# Reshaping a nanobody against ribosome-binding factor A

The starting design is a 112-residue nanobody that sits across the strands and a neighbouring helix of ribosome-binding factor A from Zavarzinella.

Target sequence: MSRRHSFRRSAPRTPPSDSSRFGPPKQPADRKTLQLCAQVKDALVWAHGSVTKDERLATCTVEAVEPLPGGNRLLVRIGVPPDVSATDVAAALAAAGPTLRLEVAQAITRRKAPELVYLPVPGR

Starting nanobody: EVQLVESGGGLVQAGGSLRLSCVASGIDLKDYILAWYRQPPGNERDWVATIYDETTLYADSVKGRFTVSRDNAKNTLYLQMNSLEPEDTATYYCWDPERNIWGQGTLVTVSS

Structure prediction before any mutation:
């Protein structure tokens, strides 16, 4: 009777997720990278509406943050309302970029934030 | 020094197909993100499709009809457009979001 000290939960560590439901298959990013993307997203949700002074950015949504190849770079998909120009939002994000990157660096407690590449897309 | 040059636009009948090309210089496409946007006459530029790494993203209005791809050896981004509709009439642009650099555009006209 050598097993009385542990109940091992034999459930899978995660339920199977339906990774095939909508897109082409993708290689899973490692856990540290996914955690970084989530932290960056949370920081940008706060900062894009609170720290910038551009009202157009306040109406946008941060839809996703995903890793990019080629180093410490992340793709940020920004949902743009239908009555707002995607080209204007791109210019506003470029102007706000250094401020947003500083806020991200402070929020994720790193001295150097990843580089952020913004992609304005239609909002959902 | 980055340049993007689109080509392949033209006049096509509804239901037809075209393939657009965007040749990049000054960057290696394998390491960067590029996107297709389009501007219908008298309207704002709208996002069409984006490719980075092995990931492709599409606007809802073109899913299933348009395919974005790239050829890293030729440093060229492609947009294959099938089942074209008159609403697809626009000037199509290639865009480098990291540098905020646009190509000069190629006109696609879809007639009924």
């Amino acid at each position: 009777m050598s097993r009385r000290h542990s109940f091992r939960r034999s459930a899978p560590r995660t339920p199977p997720s339906d990774s095939s439901r909508f897109g082409p298959p993708k290689q899973p990013a490692d856990r540290k990278t996914l955690q970084l993307c989530a932290q960056v997203k949370d920081a940008l949700v706060w900062a894009h509406g609170s720290v910038t002074k551009d009202e157009r950015l306040a109406t946008c949504t941060v839809e996703a943050v995903e890793p990019l190849p080629g180093g410490n770079r992340l793709l940020v998909r920004i949902g743009v309302p239908p009555d707002v120009s995607a080209t204007d939002v791109a210019a506003a994000l470029a102007a706000a970029g250094p401020t947003l990157r500083l806020e991200v660096a402070q929020a994720i407690t790193r001295r150097k934030a990843p580089e952020l590449v913004y992609l304005p897309v239609p909002g959902r | 020094e980055v340049q993007l040059v689109e080509s392949g636009g033209g006049l096509v009948q509804a239901g037809g197909s075209l393939r657009l090309s965007c040749v990049a210089s000054g960057i290696d496409l394998k390491d960067y993100i590029l996107a297709w946007y389009r501007q219908p006459p008298g309207n704002e530029r709208d996002w069409v499709a984006t490719i980075y790494d092995e990931t492709t993203l599409y606007a809802d209005s073109v899913k299933g009809r348009f395919t974005v791809s790239r050829d890293n050896a030729k440093n060229t981004l492609y947009l294959q457009m099938n089942s074209l509709e008159p609403e697809d009439t626009a000037t199509y642009y290639c865009w480098d979001p990291e540098r905020n650099i646009w190509g000069q555009g190629t006109l696609v006209t879809v007639s009924s």

Residues are numbered sequentially along each chain, not by an antibody scheme. The nanobody's binding loops, CDR1 to CDR3, meet target strand residues including Glu66, Arg73, Leu75, Val117 and Leu119, while its framework lies against target Pro120 to Pro122. All structures and binding changes come from computed assessments of predicted interfaces, not from measurements. Each variant is compared with the working design, the best one so far.

## 1. What does Asn100Met do?

Asn100, in CDR3, has no lasting contact with the target. With methionine, computed binding goes up, and this becomes the working design. Met100 rests against target Ala90, while a salt bridge from binder Asp60 to target Arg124 disappears. The longer, nonpolar side chain probably helps by covering part of the helix.

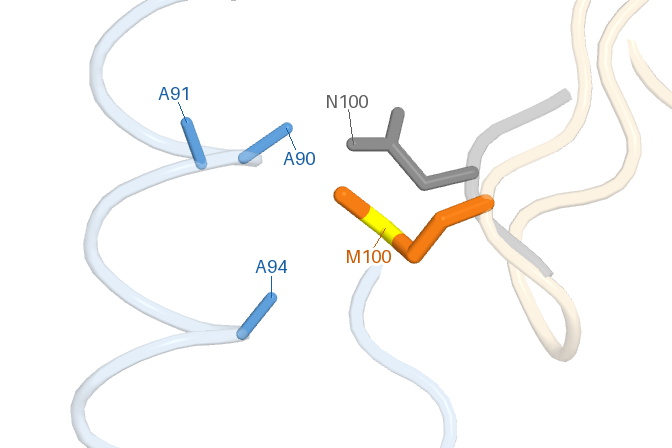
Asn100Met near target Ala90, Ala91 and Ala94, with the old side chain gray, the new one orange and target residues blue. In every panel, a dashed line is a polar contact in that particular model; the text goes by what most predictions agree on, which may be fewer bonds.

## 2. How do Ile33Phe, Leu57Val and Pro97Leu fare together?

In the working design, Ile33 touches target Leu68 and Leu75, Leu57 grazes target Arg77, and Pro97 meets target Val117. Predicted binding is greatly reduced, and no reliable bound arrangement emerges. Larger side chains at 33 and 97 may crowd the strands, though no single replacement can be blamed.

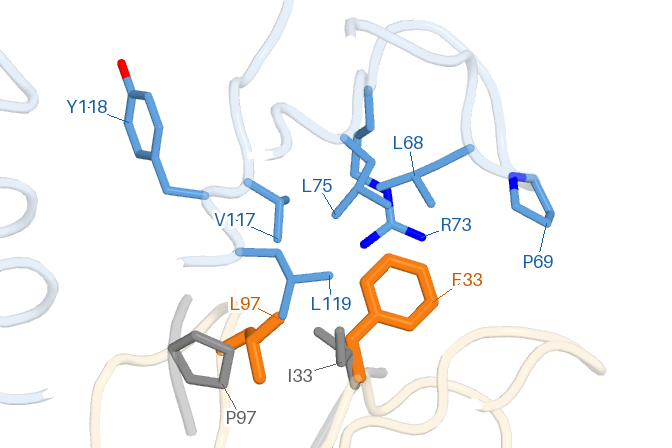
Ile33Phe and Pro97Leu beside target Leu68, Leu75 and Val117.

## 3. What follows from Glu98Gly?

Glu98, in CDR3, forms a salt bridge with target Arg73 and lies against both it and Val117. The variant is a poorer predicted binder. Glycine keeps only a faint contact with target Val117, so the loss of charge pairing and packing is the likely cost.

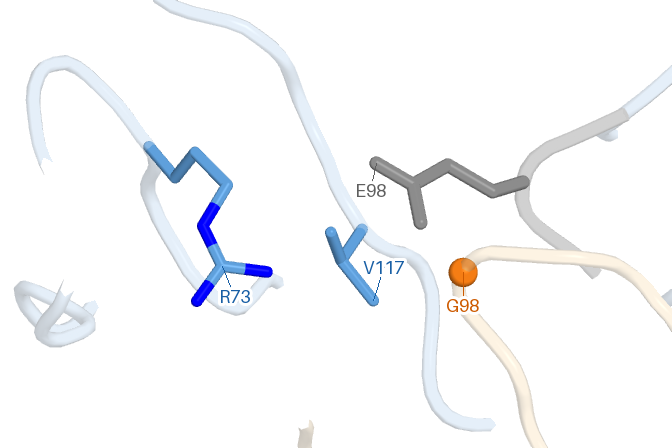
Glu98Gly beside target Arg73 and Val117.

## 4. What happens with Tyr52Ser?

Tyr52, in CDR2, hydrogen-bonds to target Glu66 and leans on target Leu68 and Leu75. Computed binding goes down sharply, and the nanobody cannot be placed with confidence. Serine keeps a hydroxyl but presumably lacks the reach and nonpolar surface that the ring supplies.

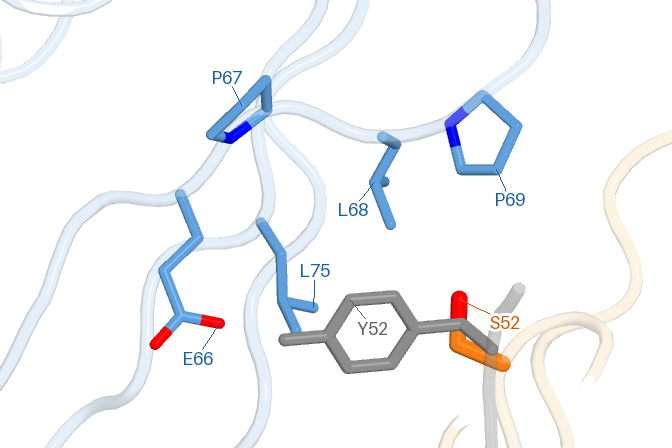
Tyr52Ser near target Glu66, Leu68 and Leu75.

## 5. How does the interface respond to Thr50Ile?

Thr50, in CDR2, sits against target Leu119. The replacement is predicted to be very damaging. Isoleucine still meets that leucine, but binder Ile33 loses target Leu75. The extra bulk may disturb the neighbouring fit, although the contacts hardly explain so large a drop.

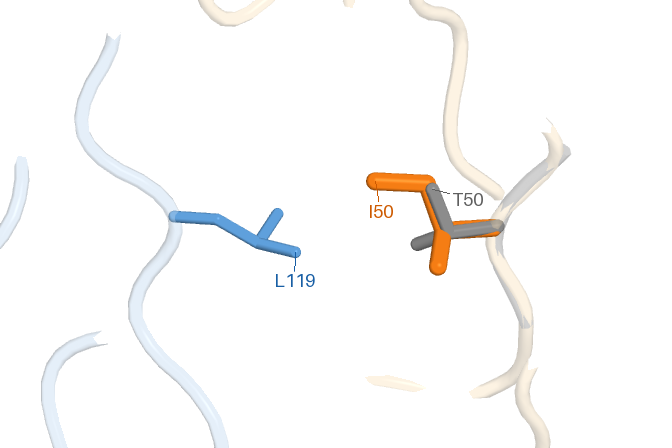
Thr50Ile beside target Leu119, with the earlier binder overlaid on the new pose.

## 6. What comes of Tyr32Phe?

Tyr32, in CDR1, lies against target Arg73. Without its hydroxyl, predicted binding is essentially unchanged, and the replacement is not kept. Phe32 has no stable target contact, and binder Ile33 loses target Leu68, apparently at little cost.

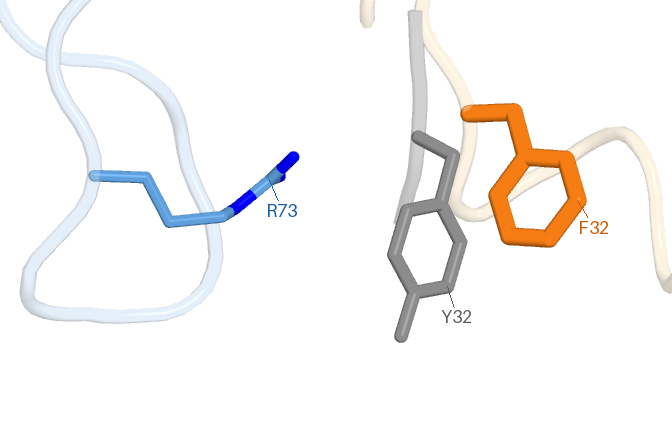
Tyr32Phe near target Arg73.

## 7. What is the effect of Tyr52Arg?

The tyrosine spans target Glu66, Leu68 and Leu75. Arginine makes a far poorer predicted binder. It forms a salt bridge with target Glu66 and keeps Leu68, but loses Leu75, and the nanobody shifts. Binder Asp31 loses its backbone hydrogen bond to target Arg73, binder Arg45 gains a hydrogen bond to target Thr87, and binder Met100 moves from target Ala90 to Leu93. A charge pair seems unable to replace the ring's fit.

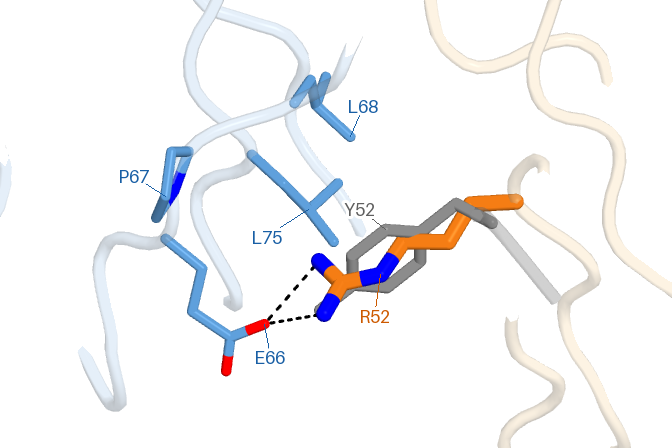
Tyr52Arg beside target Glu66, Leu68 and Leu75.

## 8. What do Ile33Leu, Asp53Ser and Leu57Phe do jointly?

Ile33 contacts target Leu68 and Leu75, Asp53 rests on target Pro69, and Leu57 skims target Arg77. Computed binding falls steeply. No dependable complex is predicted, so the contacts cannot show which replacement is responsible.

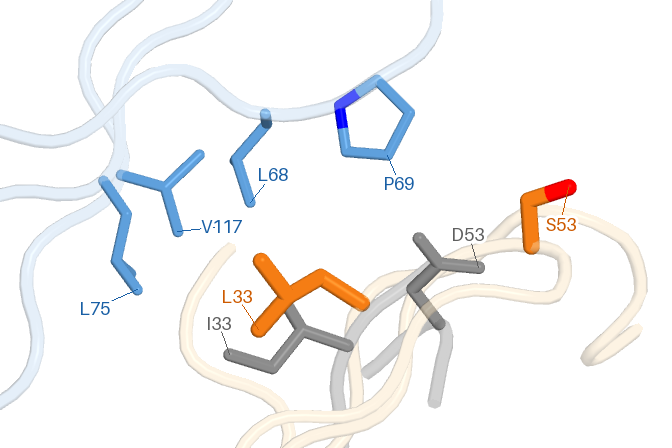
Ile33Leu and Asp53Ser near target Leu68, Pro69 and Leu75.

## 9. How does Lys30Val turn out?

Lys30, in CDR1, only brushes target Pro69. Valine is predicted to be tolerated, with no clear gain, and is not carried forward. It makes no persistent contact, suggesting a position at the fringe of the interface.

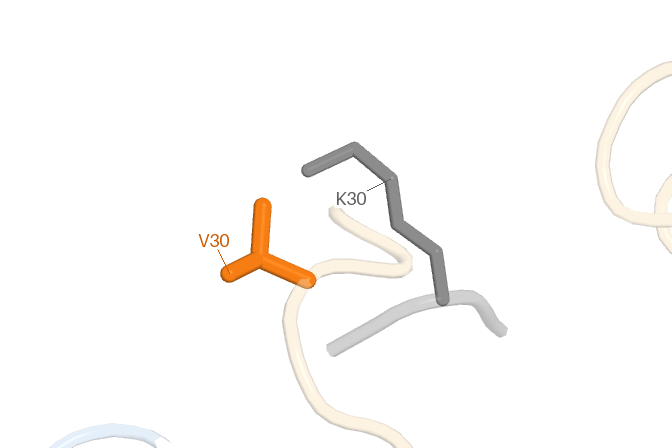
Lys30Val, with the earlier binder overlaid on the new pose and no target residue near enough to draw.

## 10. Where does Pro97Met lead?

Pro97, in CDR3, presses on target Val117. Predicted binding is severely reduced, and the nanobody's placement becomes uncertain. Methionine may be too long for the space beside this strand.

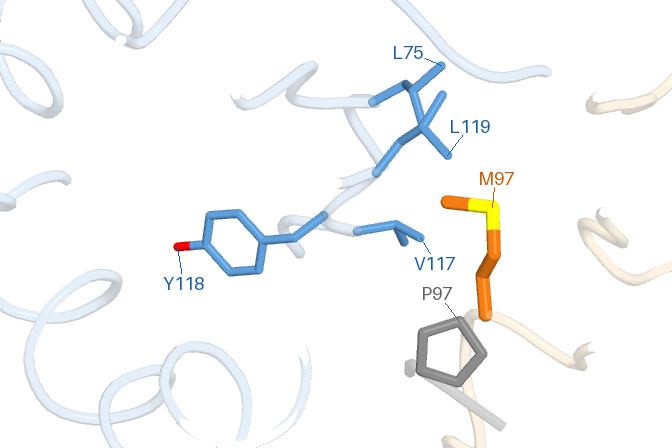
Pro97Met near target Leu75, Val117, Tyr118 and Leu119.

## 11. What about Tyr32Ala, Pro97Ala and Met100Gln?

The original residues touch target Arg73, Val117 and Ala90, respectively. Computed binding goes down. Ala32 has no lasting contact, Ala97 grazes target Val117 and Tyr118, and Gln100 meets target Ala94. Binder Ile33 trades target Leu75 for Val117, binder Asp31 loses its hydrogen bond to target Arg73, and binder Glu98 approaches the like-charged target Glu115. Any of these changes could contribute.

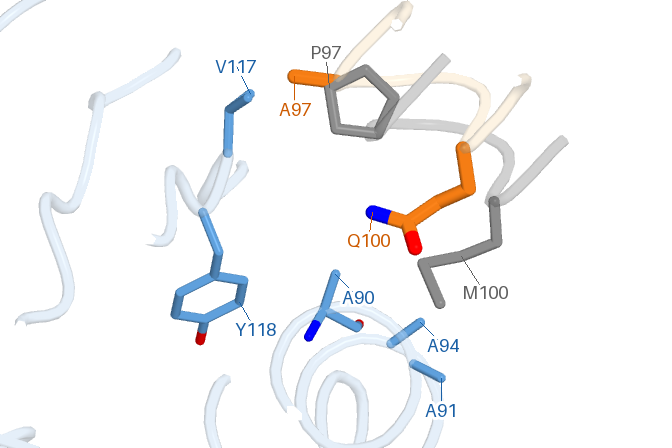
Met100Gln and Pro97Ala near target Ala90, Ala94, Val117 and Tyr118.

## 12. How do Ala35Pro, Leu57Gly and Glu98Gly combine?

Ala35 and Leu57 lightly touch target Leu119 and Arg77, respectively, while Glu98 pairs with target Arg73. The combination is predicted to be highly damaging and yields no trustworthy complex. Glu98Gly is already unfavourable alone, and the proline and additional glycine may also unsettle the nanobody's backbone.

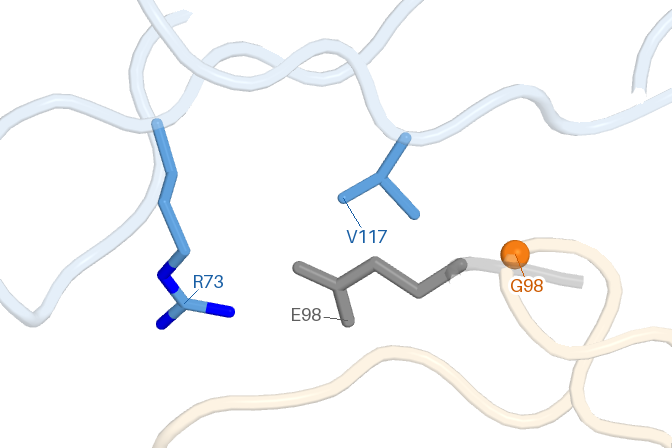
Glu98Gly near target Arg73 and Val117.

## 13. What results from Ile33Leu, Thr50Ser and Tyr52Val?

Ile33 and Tyr52 share target Leu68 and Leu75, Tyr52 also bonds to target Glu66, and Thr50 meets target Leu119. This is a much poorer predicted binder. Leu33 keeps only target Leu75, Ser50 scarcely reaches target Leu119, and Val52 touches target Leu68 and Pro69 without the hydrogen bond. Thinner coverage of the strands is a plausible shared cause.

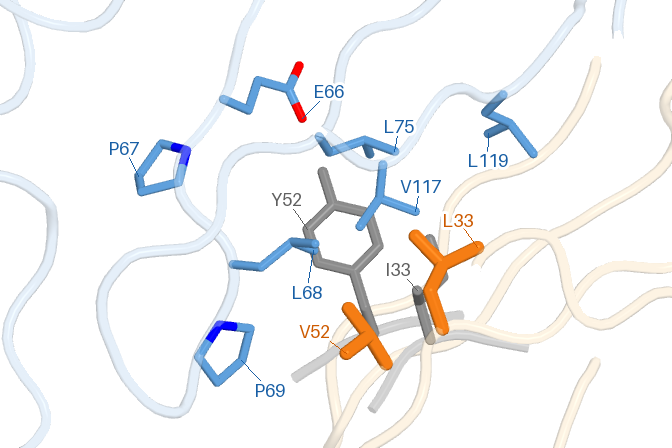
Tyr52Val and Ile33Leu near target Glu66, Leu68, Pro69 and Leu75.

## 14. What happens with Tyr32Ser?

Tyr32 lies alongside target Arg73. With serine, predicted binding is improved, and the replacement joins Met100 in the working design. Ser32 makes no steady contact. Neither does phenylalanine, which brings no gain here, so the contacts leave the improvement unexplained.

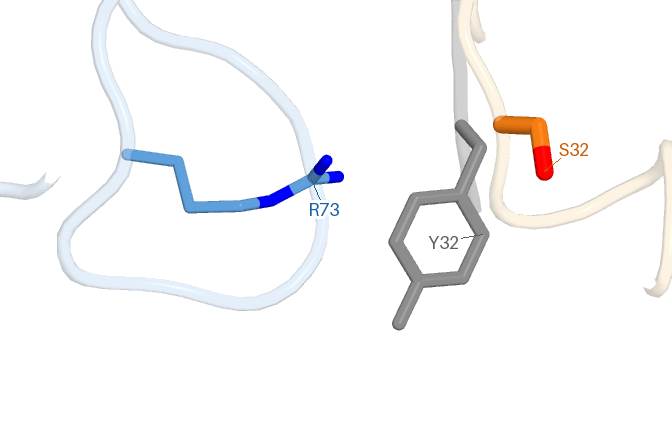
Tyr32Ser near target Arg73.

## 15. What does Pro97Glu do?

Pro97 rests against target Val117. Computed binding drops a long way. Glu97 only skims target Tyr118, Leu119 and Pro120, and the nanobody moves. Binder Asp31, Tyr37 and Arg45 lose their contacts with target Arg73, Leu119 and Thr87, respectively. As with methionine, a longer side chain probably fits badly, and charge may add to the penalty.

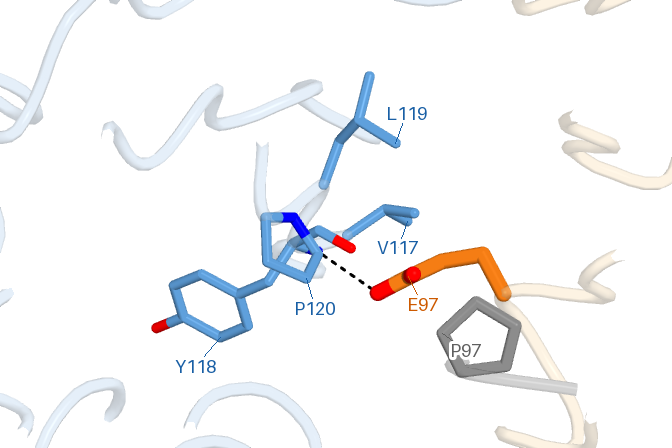
Pro97Glu beside target Val117, Tyr118, Leu119 and Pro120.

## 16. How does Ile33Tyr fare?

Ile33, in CDR1, nestles against target Leu68 and Leu75. Predicted binding is strongly reduced, with no convincing placement on the target. An aromatic ring is probably too bulky here, consistent with the earlier combination containing phenylalanine.

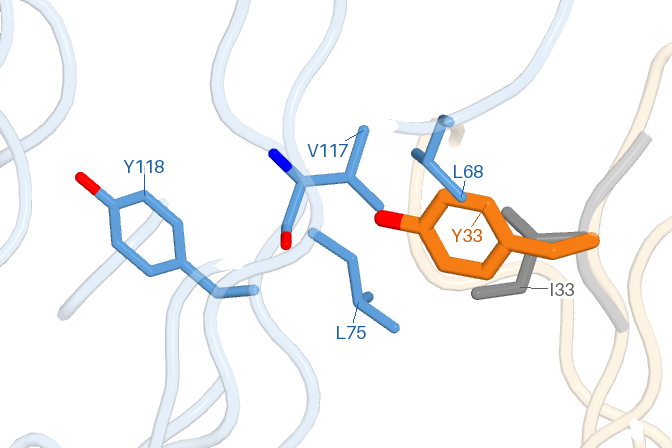
Ile33Tyr near target Leu68, Leu75 and Val117, with the variant overlaid on the earlier design's pose.

## 17. What comes of Ile33Val, Pro97Ala and Glu98Asp?

Ile33 touches target Leu68 and Leu75, Pro97 and Glu98 touch target Val117, and Glu98 pairs with target Arg73. The variant is a better predicted binder, and all three replacements enter the working design.

Val33 keeps both leucines and adds target Val117, while Ala97 brushes target Val117 and Tyr118. Asp98 retains the salt bridge and the valine contact, despite nearing target Glu115. Binder Tyr37 trades target Leu119 for Ala86, and binder Met100 gains target Leu93. At target Thr87, a hydrogen bond from binder Arg45 replaces packing by binder Arg45 and Trp102. Smaller side chains may let the surfaces settle together, but none can be credited alone.

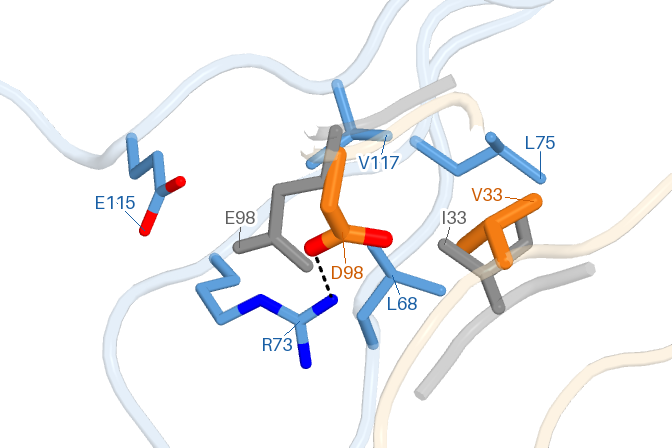
Ile33Val and Glu98Asp near target Leu68, Arg73, Leu75, Glu115 and Val117.

## 18. What is the effect of Asp28Thr?

Asp28, in CDR1, has no regular partner on the target. Computed binding stays about level, and the working design keeps aspartate. Threonine finds no partner either, which probably explains the indifference.

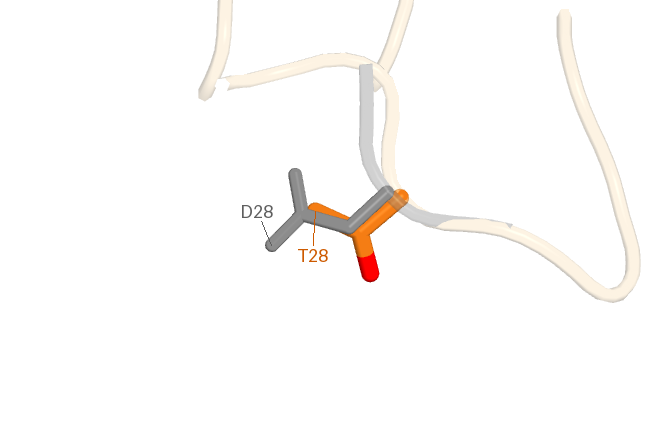
Asp28Thr, with no target residue close enough to show.

## Which design comes out ahead?

Variant 17, carrying Tyr32Ser, Ile33Val, Pro97Ala, Glu98Asp and Asn100Met, is the best overall. It is a far better predicted binder than the starting design, and its interface is modelled with confidence.

Final nanobody: EVQLVESGGGLVQAGGSLRLSCVASGIDLKDSVLAWYRQPPGNERDWVATIYDETTLYADSVKGRFTVSRDNAKNTLYLQMNSLEPEDTATYYCWDADRMIWGQGTLVTVSS

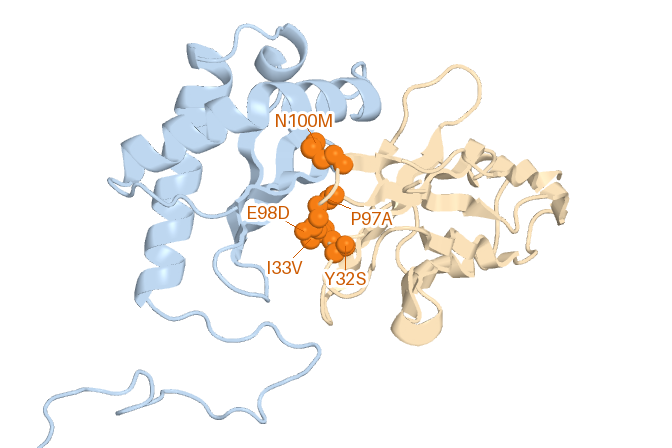
The final complex, with the target pale blue, the binder pale orange and side chains that differ from the start as orange spheres.

## What does this target want from a binder?

The predictions favour a close fit over the target's strands. Binder Tyr52 combines a ring for target Leu68 and Leu75 with a hydroxyl for target Glu66. Alongside it, they favour a compact branched residue at binder position 33, threonine at 50 against target Leu119, proline or alanine at 97, and an acid at 98 for target Arg73.

Methionine at binder position 100 suits the nonpolar helix face of target Ala90, Leu93 and Ala94, and serine is preferred at 32 for reasons that remain unclear. Binder Tyr37, Trp47 and Trp95 also line the interface, though no variant tests them.

The predictions argue against aromatic bulk at binder position 33, isoleucine at 50, long side chains at 97, and giving up either the tyrosine at 52 or the acid at 98.